Designing a minibinder against the response regulator PhoB

How can one small protein suit a surface where greasy side chains lie beside charged and polar ones? It has to cover the hydrocarbon while leaving the polar groups with water or a partner. That is the problem at this site on PhoB, an OmpR-family phosphate regulon response regulator from the Patescibacteria group.

Target: MTDTRFILVAEDDPVLKNLLGHTFAGKYQTLYASNGQEALDLFEANKPAAVLLDLMMPGVDGFAVIEGIRKRTDEYKGVPIIVVSNLGQQKDIDRAKTLGANEYLVKAEVSVEEIVAKIESVLQGTTPAV

Starting binder, 87 residues: HHHHHRRREEEEEEEEEEELQEVLEEAMDFLMKEFHRFMRHHDHDDDQIDRIIDLIKLVKNSFKDEMDEYERELLERMAEFLERRRR

Predicted complex (target, then binder):
């Protein structure tokens, strides 16, 4: 049965968006943002149940999106944020988690199936939001 | 003789495999178009090149069982070419 909650996918890469779109089809409703400002705008308008975030979007960097969400004063500041990024250095991973990301996946080291499994885990409440 | 009905589990497994093959075909087609666009325009910066390379790797990781040897070799050659063009 299709979950009625939104997943916000902040990713500007057309290939990854296509892969995620096919993988989520029939399972989840998705919102796509192609830059950090659009991600924050869609977050405000739709209050998604989870955020999948690429740190390398043009314009507003992904770290600023994490920080913007976590500095909210309402209940949505605790939304699960899963980072999927090209940046694989420990300093980037540590920074994202310090700012409030729940999970960090390096694109070159994971599959789309692993990304989807992580989203399913956080939506089912097995890893509470920070 | 063919089967008019399949067991639910077998049908679900075949539908999942067909969906994965279709997604792989679309990903390969998209990556080939992006690679050809890169070759035609010569206006990409290193960050764009890195994104394409990492996406190729994600596709390879995501479709290990579905990808044939030709597709795997093609993606490896595309990634190697892009890596040499980086800086």

All structures and effects here are computed, and none has been confirmed by experiment. Each round mutates the working design, the best binder so far, and is compared with it. We begin with a binder that has no reliable placement on the target.

Problem: What does S62->T, in the binder's second helix, do?

Solution: Computed binding stays about level. Threonine adds a methyl group and keeps the hydroxyl, but the binder remains unplaced.

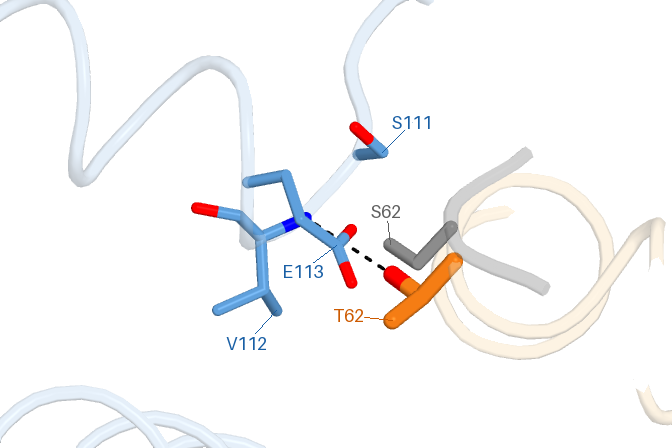
S62->T near target S111, V112 and E113, with the old side chain gray, the new one orange and target residues blue. Only one of the repeated predictions is pictured each time, with dashes for its possible hydrogen bonds; the description keeps to bonds found in a majority of the models.

Problem: What about F30->M in the first helix, with R51->K and S62->G in the second?

Solution: The set is expected to hurt. Glycine can loosen a helix, though no dependable contacts are available to explain the loss.

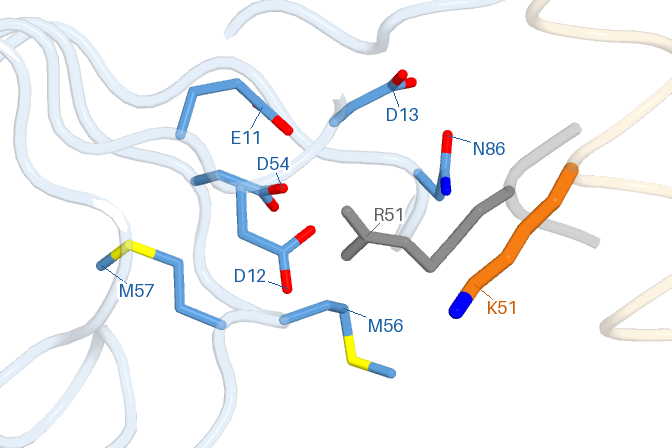
R51->K with target residues including D12, D13 and M56.

Problem: How do E26->Y, F30->W and L55->M fare?

Solution: They are computed to be neutral. Large aromatic rings on the first helix and a flexible side chain on the second leave the pose uncertain.

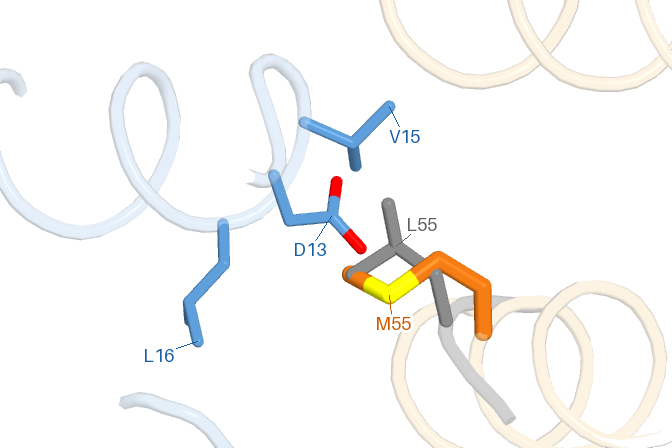
L55->M with target D13, V15 and L16.

Problem: And E26->S alone?

Solution: Little change is expected. Shortening this side chain and removing its charge does not settle the binder.

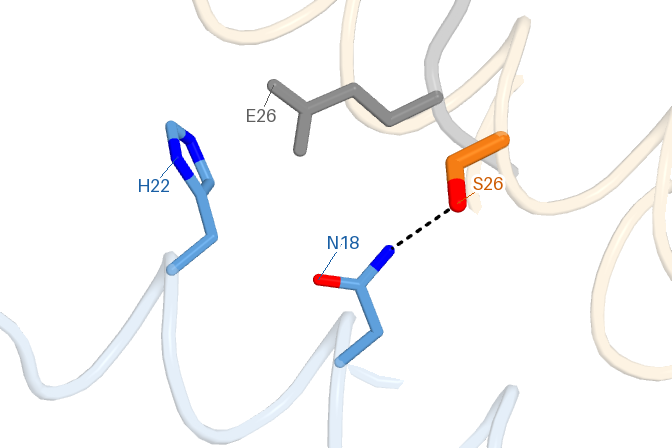
E26->S with target N18 and H22.

Problem: What follows from L55->F?

Solution: Computed binding goes down. A rigid ring may fit less well than leucine, but there is no trustworthy pose to check.

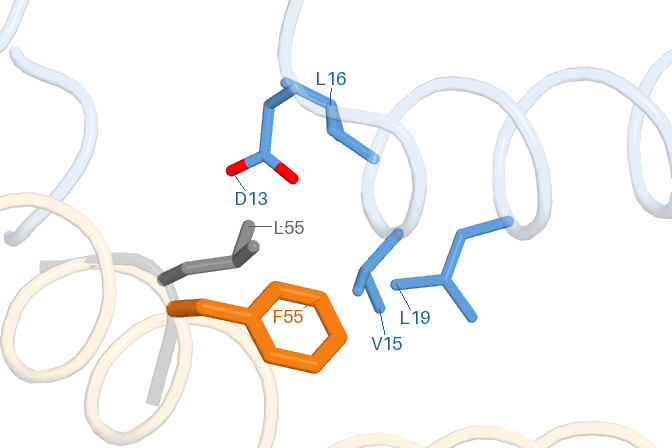
L55->F with target D13, V15, L16 and L19.

Problem: What happens with K57->R, N61->D and S62->N, all in the second helix?

Solution: The combination is computed to be unfavorable. It adds a negative charge and alters two other polar side chains, yet the cause stays hidden while the binder is unplaced.

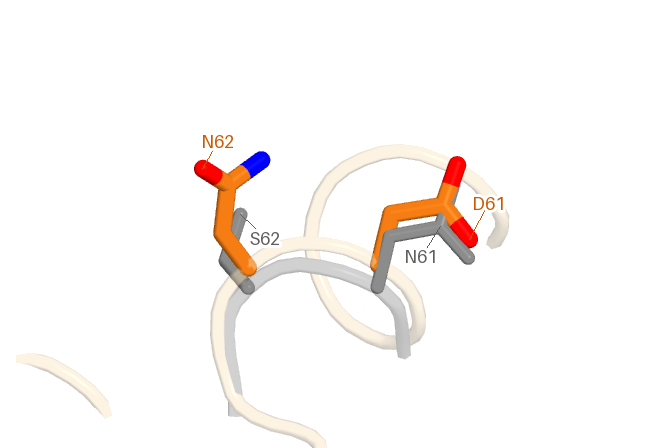
N61->D and S62->N, with the old binder laid onto the new pose and no target residue close enough to draw.

Problem: How about A27->S, R51->E and L55->M?

Solution: These are expected to hurt. The sharpest chemical change is the charge reversal at 51, but nothing singles it out.

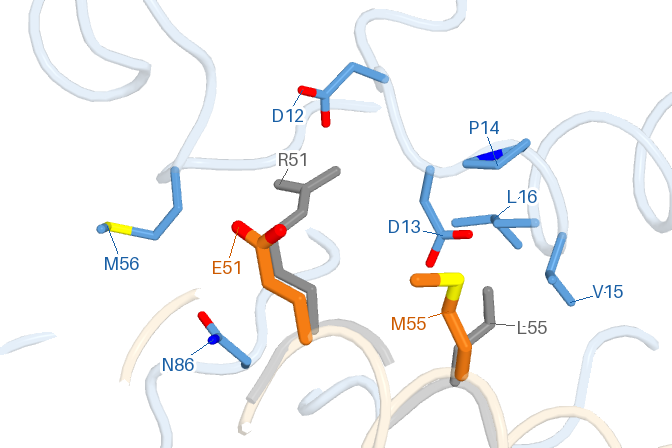
R51->E and L55->M with target residues including D12, D13, V15 and M56.

Problem: What do E26->V, R51->F and L58->M do together?

Solution: Down goes computed binding. Two charged side chains become hydrophobic without giving a definite interface.

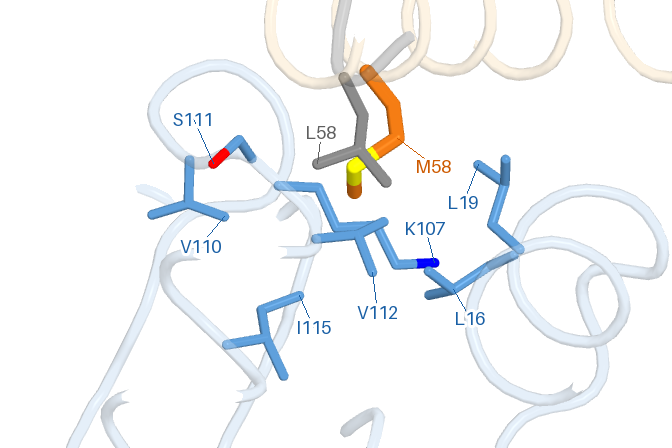
L58->M with target residues including L16, V110, S111 and V112.

Problem: What is the effect of D54->W, in the second helix?

Solution: It is computed to be unfavorable. A small acid gives way to the largest side chain, and the placement is still unresolved.

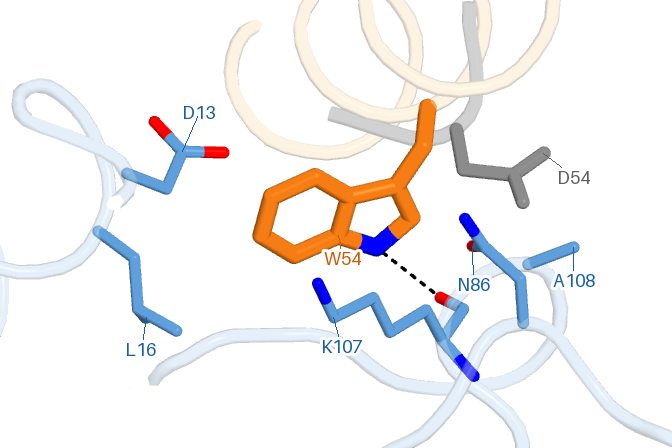
D54->W with target residues including N86, K107 and A108.

Problem: What about L31->Q, in the first helix?

Solution: Computed binding hardly moves. With no settled pose, this polar replacement says little about leucine's role. The starting sequence is still our working design.

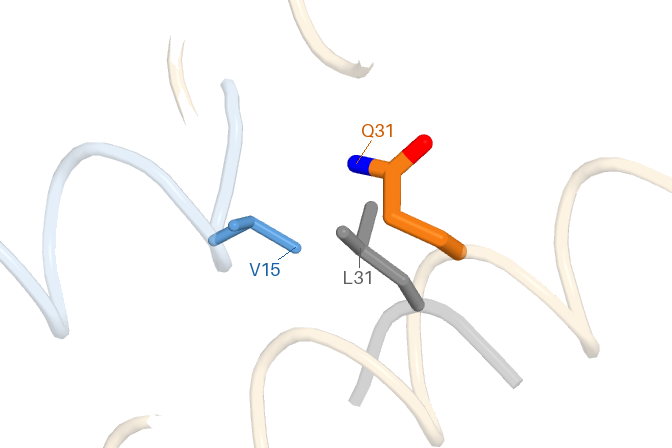
L31->Q with target V15.

Problem: How does D54->S fare?

Solution: Computed binding goes up sharply. The binder now has a credible pose, with S54 resting against N86 in a target loop. The site includes the target's acidic D12 and D13, so shedding a negative charge may ease the approach. Tryptophan also removed that charge and did poorly, which suggests that small size matters too. S54 enters the working design.

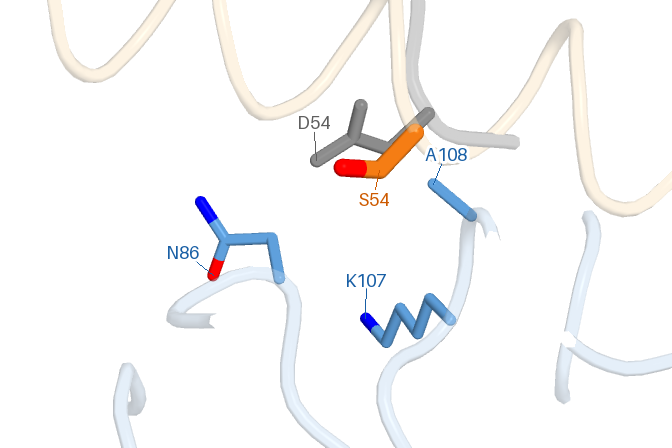
D54->S with target N86, K107 and A108.

Problem: What comes of R51->Y, V59->Y and N61->Y?

Solution: The trio is expected to hurt badly. Previously, R51 grazed target D13 and N86, V59 brushed target V15, and N61 hydrogen-bonded to the target backbone at A108 and V110. Now the pose dissolves. Three bulky rings may crowd the interface, though their effects cannot be separated.

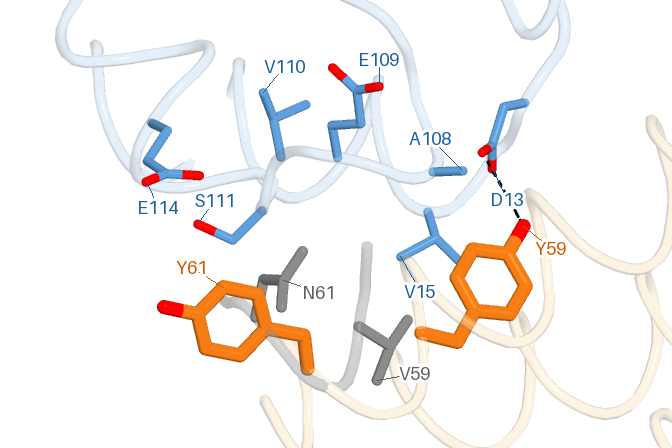
N61->Y and V59->Y with target residues including V15, A108, V110 and S111.

Problem: And N61->F by itself?

Solution: It is computed to be strongly unfavorable. Phenylalanine still lies against target V110 and S111 and adds E109, but it cannot make asparagine's backbone hydrogen bonds. Covering polar backbone groups without supplying a partner is costly, so those bonds are probably what this position is for.

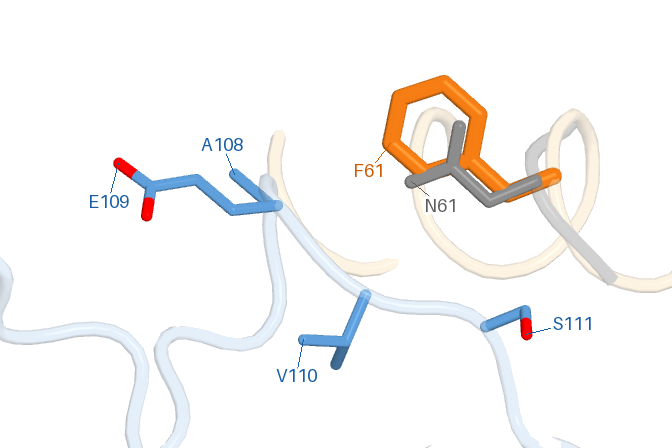
N61->F with target A108, E109, V110 and S111.

Problem: What does L55->I do?

Solution: This mutation is expected to help. Leucine touched target D13, while isoleucine, which branches nearer the backbone, meets V15 as well. Elsewhere, binder F30 gains contact with target N18 and S54 with target K107. Binder V23 leaves target L19, and E34 comes close to the like-charged target D13. The two isomers have the same size, so shape is the likely advantage. We keep I55.

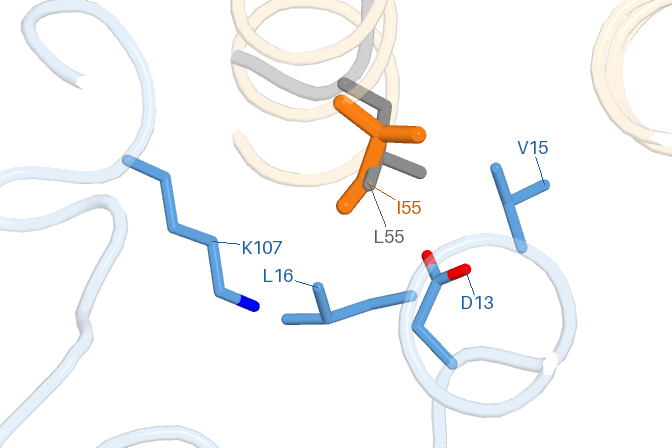
L55->I with target D13, V15, L16 and K107.

Problem: What happens with L31->I, D47->E and S54->K?

Solution: Computed binding goes down steeply. L31 lay against target V15, D47 against M56, and S54 against N86 and K107, but the mutant has no reliable pose. A long, positive lysine beside target K107 is a plausible cause, although the other mutations may contribute.

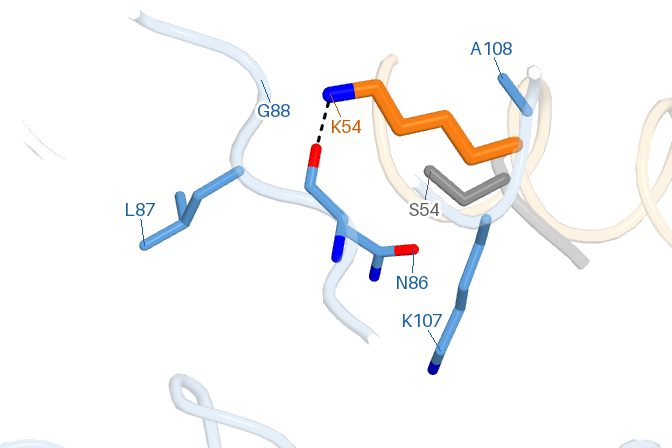
S54->K with target residues including N86, K107 and A108.

Problem: How do E11->G and F30->L in the first helix fare with E73->A in the third?

Solution: They are computed to be favorable, and all three join the working design. L30 covers target V15 and N18 as phenylalanine did, and binder E26 gains contact with N18. Positions 11 and 73 make no lasting target contact before or after. Leucine may fit more comfortably, or losing two acids may suit an acidic site, but the contacts do not decide it.

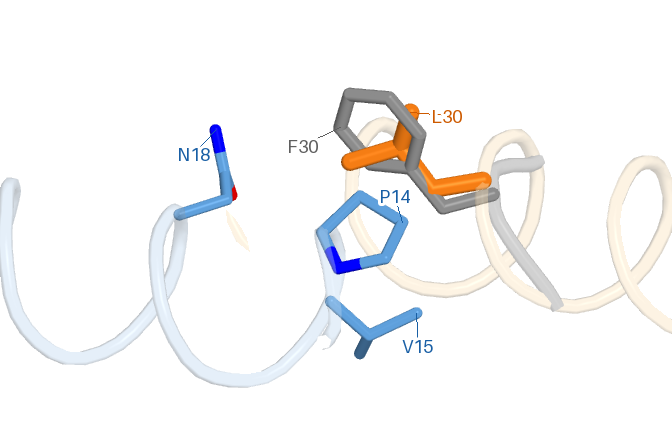
F30->L with target P14, V15 and N18.

Problem: What about R51->E alone?

Solution: The expected effect is about nil. Arginine only skimmed target M56, P58 and N86. Glutamate forms a salt bridge with target K107 but sits near the target's acidic E11, D13 and D54, while binder L58 loses contact with target V110 and S111. Gains and losses seem to cancel, and R51 stays.

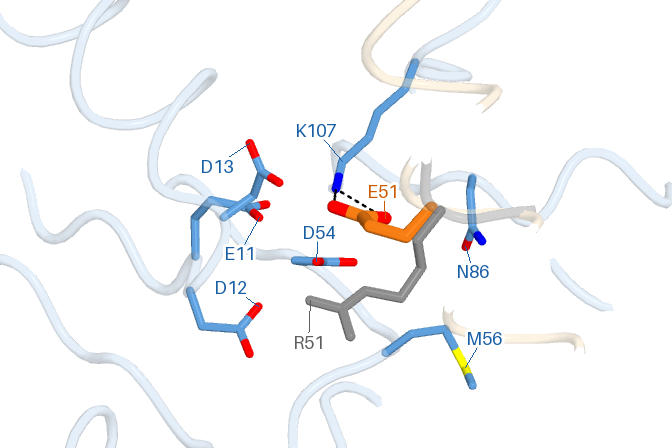
R51->E with target residues including E11, D13, D54 and K107.

Problem: What do H4->K, E34->Q and R77->G do?

Solution: Computed binding is essentially unchanged. Q34 replaces a like-charge encounter with target D13 by a hydrogen bond, while position 4, in a loop, and 77, in the third helix, make no steady target contact. The contacts do not explain why that better-looking pairing brings no net gain. None of the three is kept.

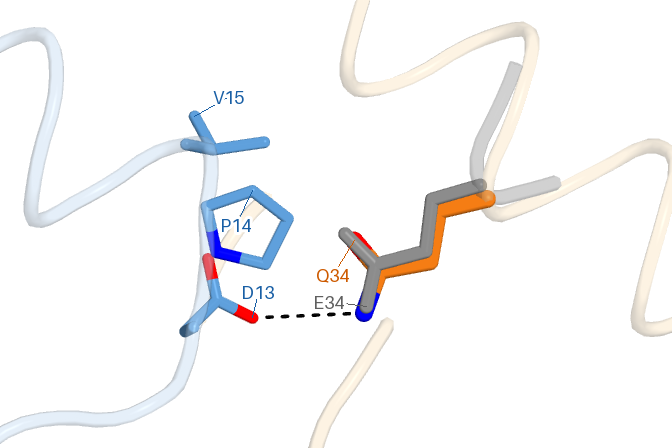
E34->Q with target D13, P14 and V15.

Problem: What results from V23->M, R51->K and S62->T?

Solution: The set is expected to help, and we keep it. Where arginine made only glancing contact, K51 forms a salt bridge with target D12, lies against M56 and hydrogen-bonds to its backbone. T62 retains serine's hydrogen bond to the backbone of target V112, while its packing shifts from S111 to V112. M23 meets target H22 as valine did. Binder D47 picks up contact with target M56, and E26 stops packing against N18. Lysine's new partners offer an attractive explanation, but no mutation is isolated here. R51->K and S62->T both appeared in earlier rounds without a gain, so their value may depend on an already seated binder.

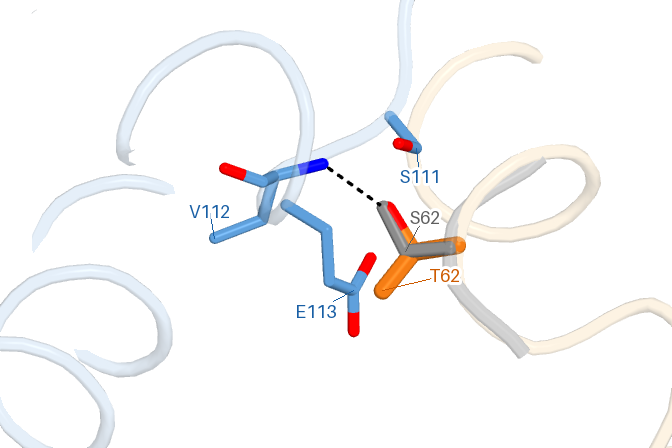
S62->T with target S111, V112 and E113.

This working design is the best overall, with a confidently predicted interface and computed binding far above the start. It carries E11->G, V23->M, F30->L, R51->K, D54->S, L55->I, S62->T and E73->A.

Final binder: HHHHHRRREEGEEEEEEEELQEMLEEAMDLLMKEFHRFMRHHDHDDDQIDKIISIIKLVKNTFKDEMDEYERALLERMAEFLERRRR

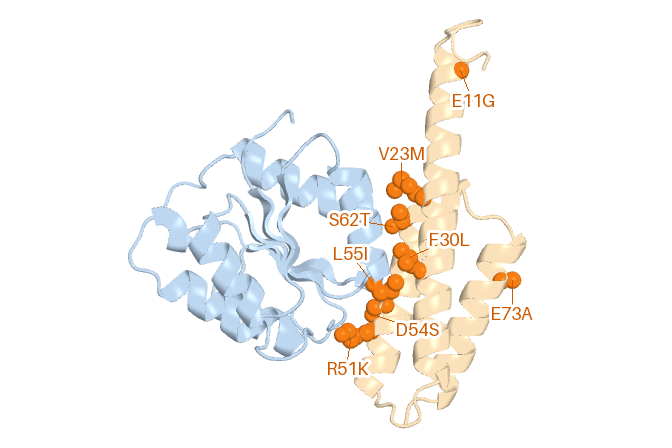
The final complex, with the target pale blue, the binder pale orange and side chains that differ from the start as orange spheres.

What, then, does this target want? The predictions favor an interface carried largely by the binder's second helix. The clearest preferences, each shown by a single mutation, are a small, uncharged serine at 54 beside target N86, isoleucine at 55 against target D13 and V15, and asparagine at 61 to hydrogen-bond with the target backbone at A108 and V110.

With less direct evidence, they favor lysine at 51 for target D12 and M56, and a small hydroxyl side chain at 62 for the backbone of target V112. Hydrophobic L58 covers target L16 and V110 to V112, while F63 meets L19. On the first helix, leucines at 30 and 31 cover target V15, M23 meets H22, and polar E26 hydrogen-bonds to N18 and H22.

The predictions argue against aromatic bulk at 54, 55 and 61, against an acid at 54, and more tentatively against lysine there. Above all, they favor compact side chains at the center of this interface and polar partners for the target's exposed backbone.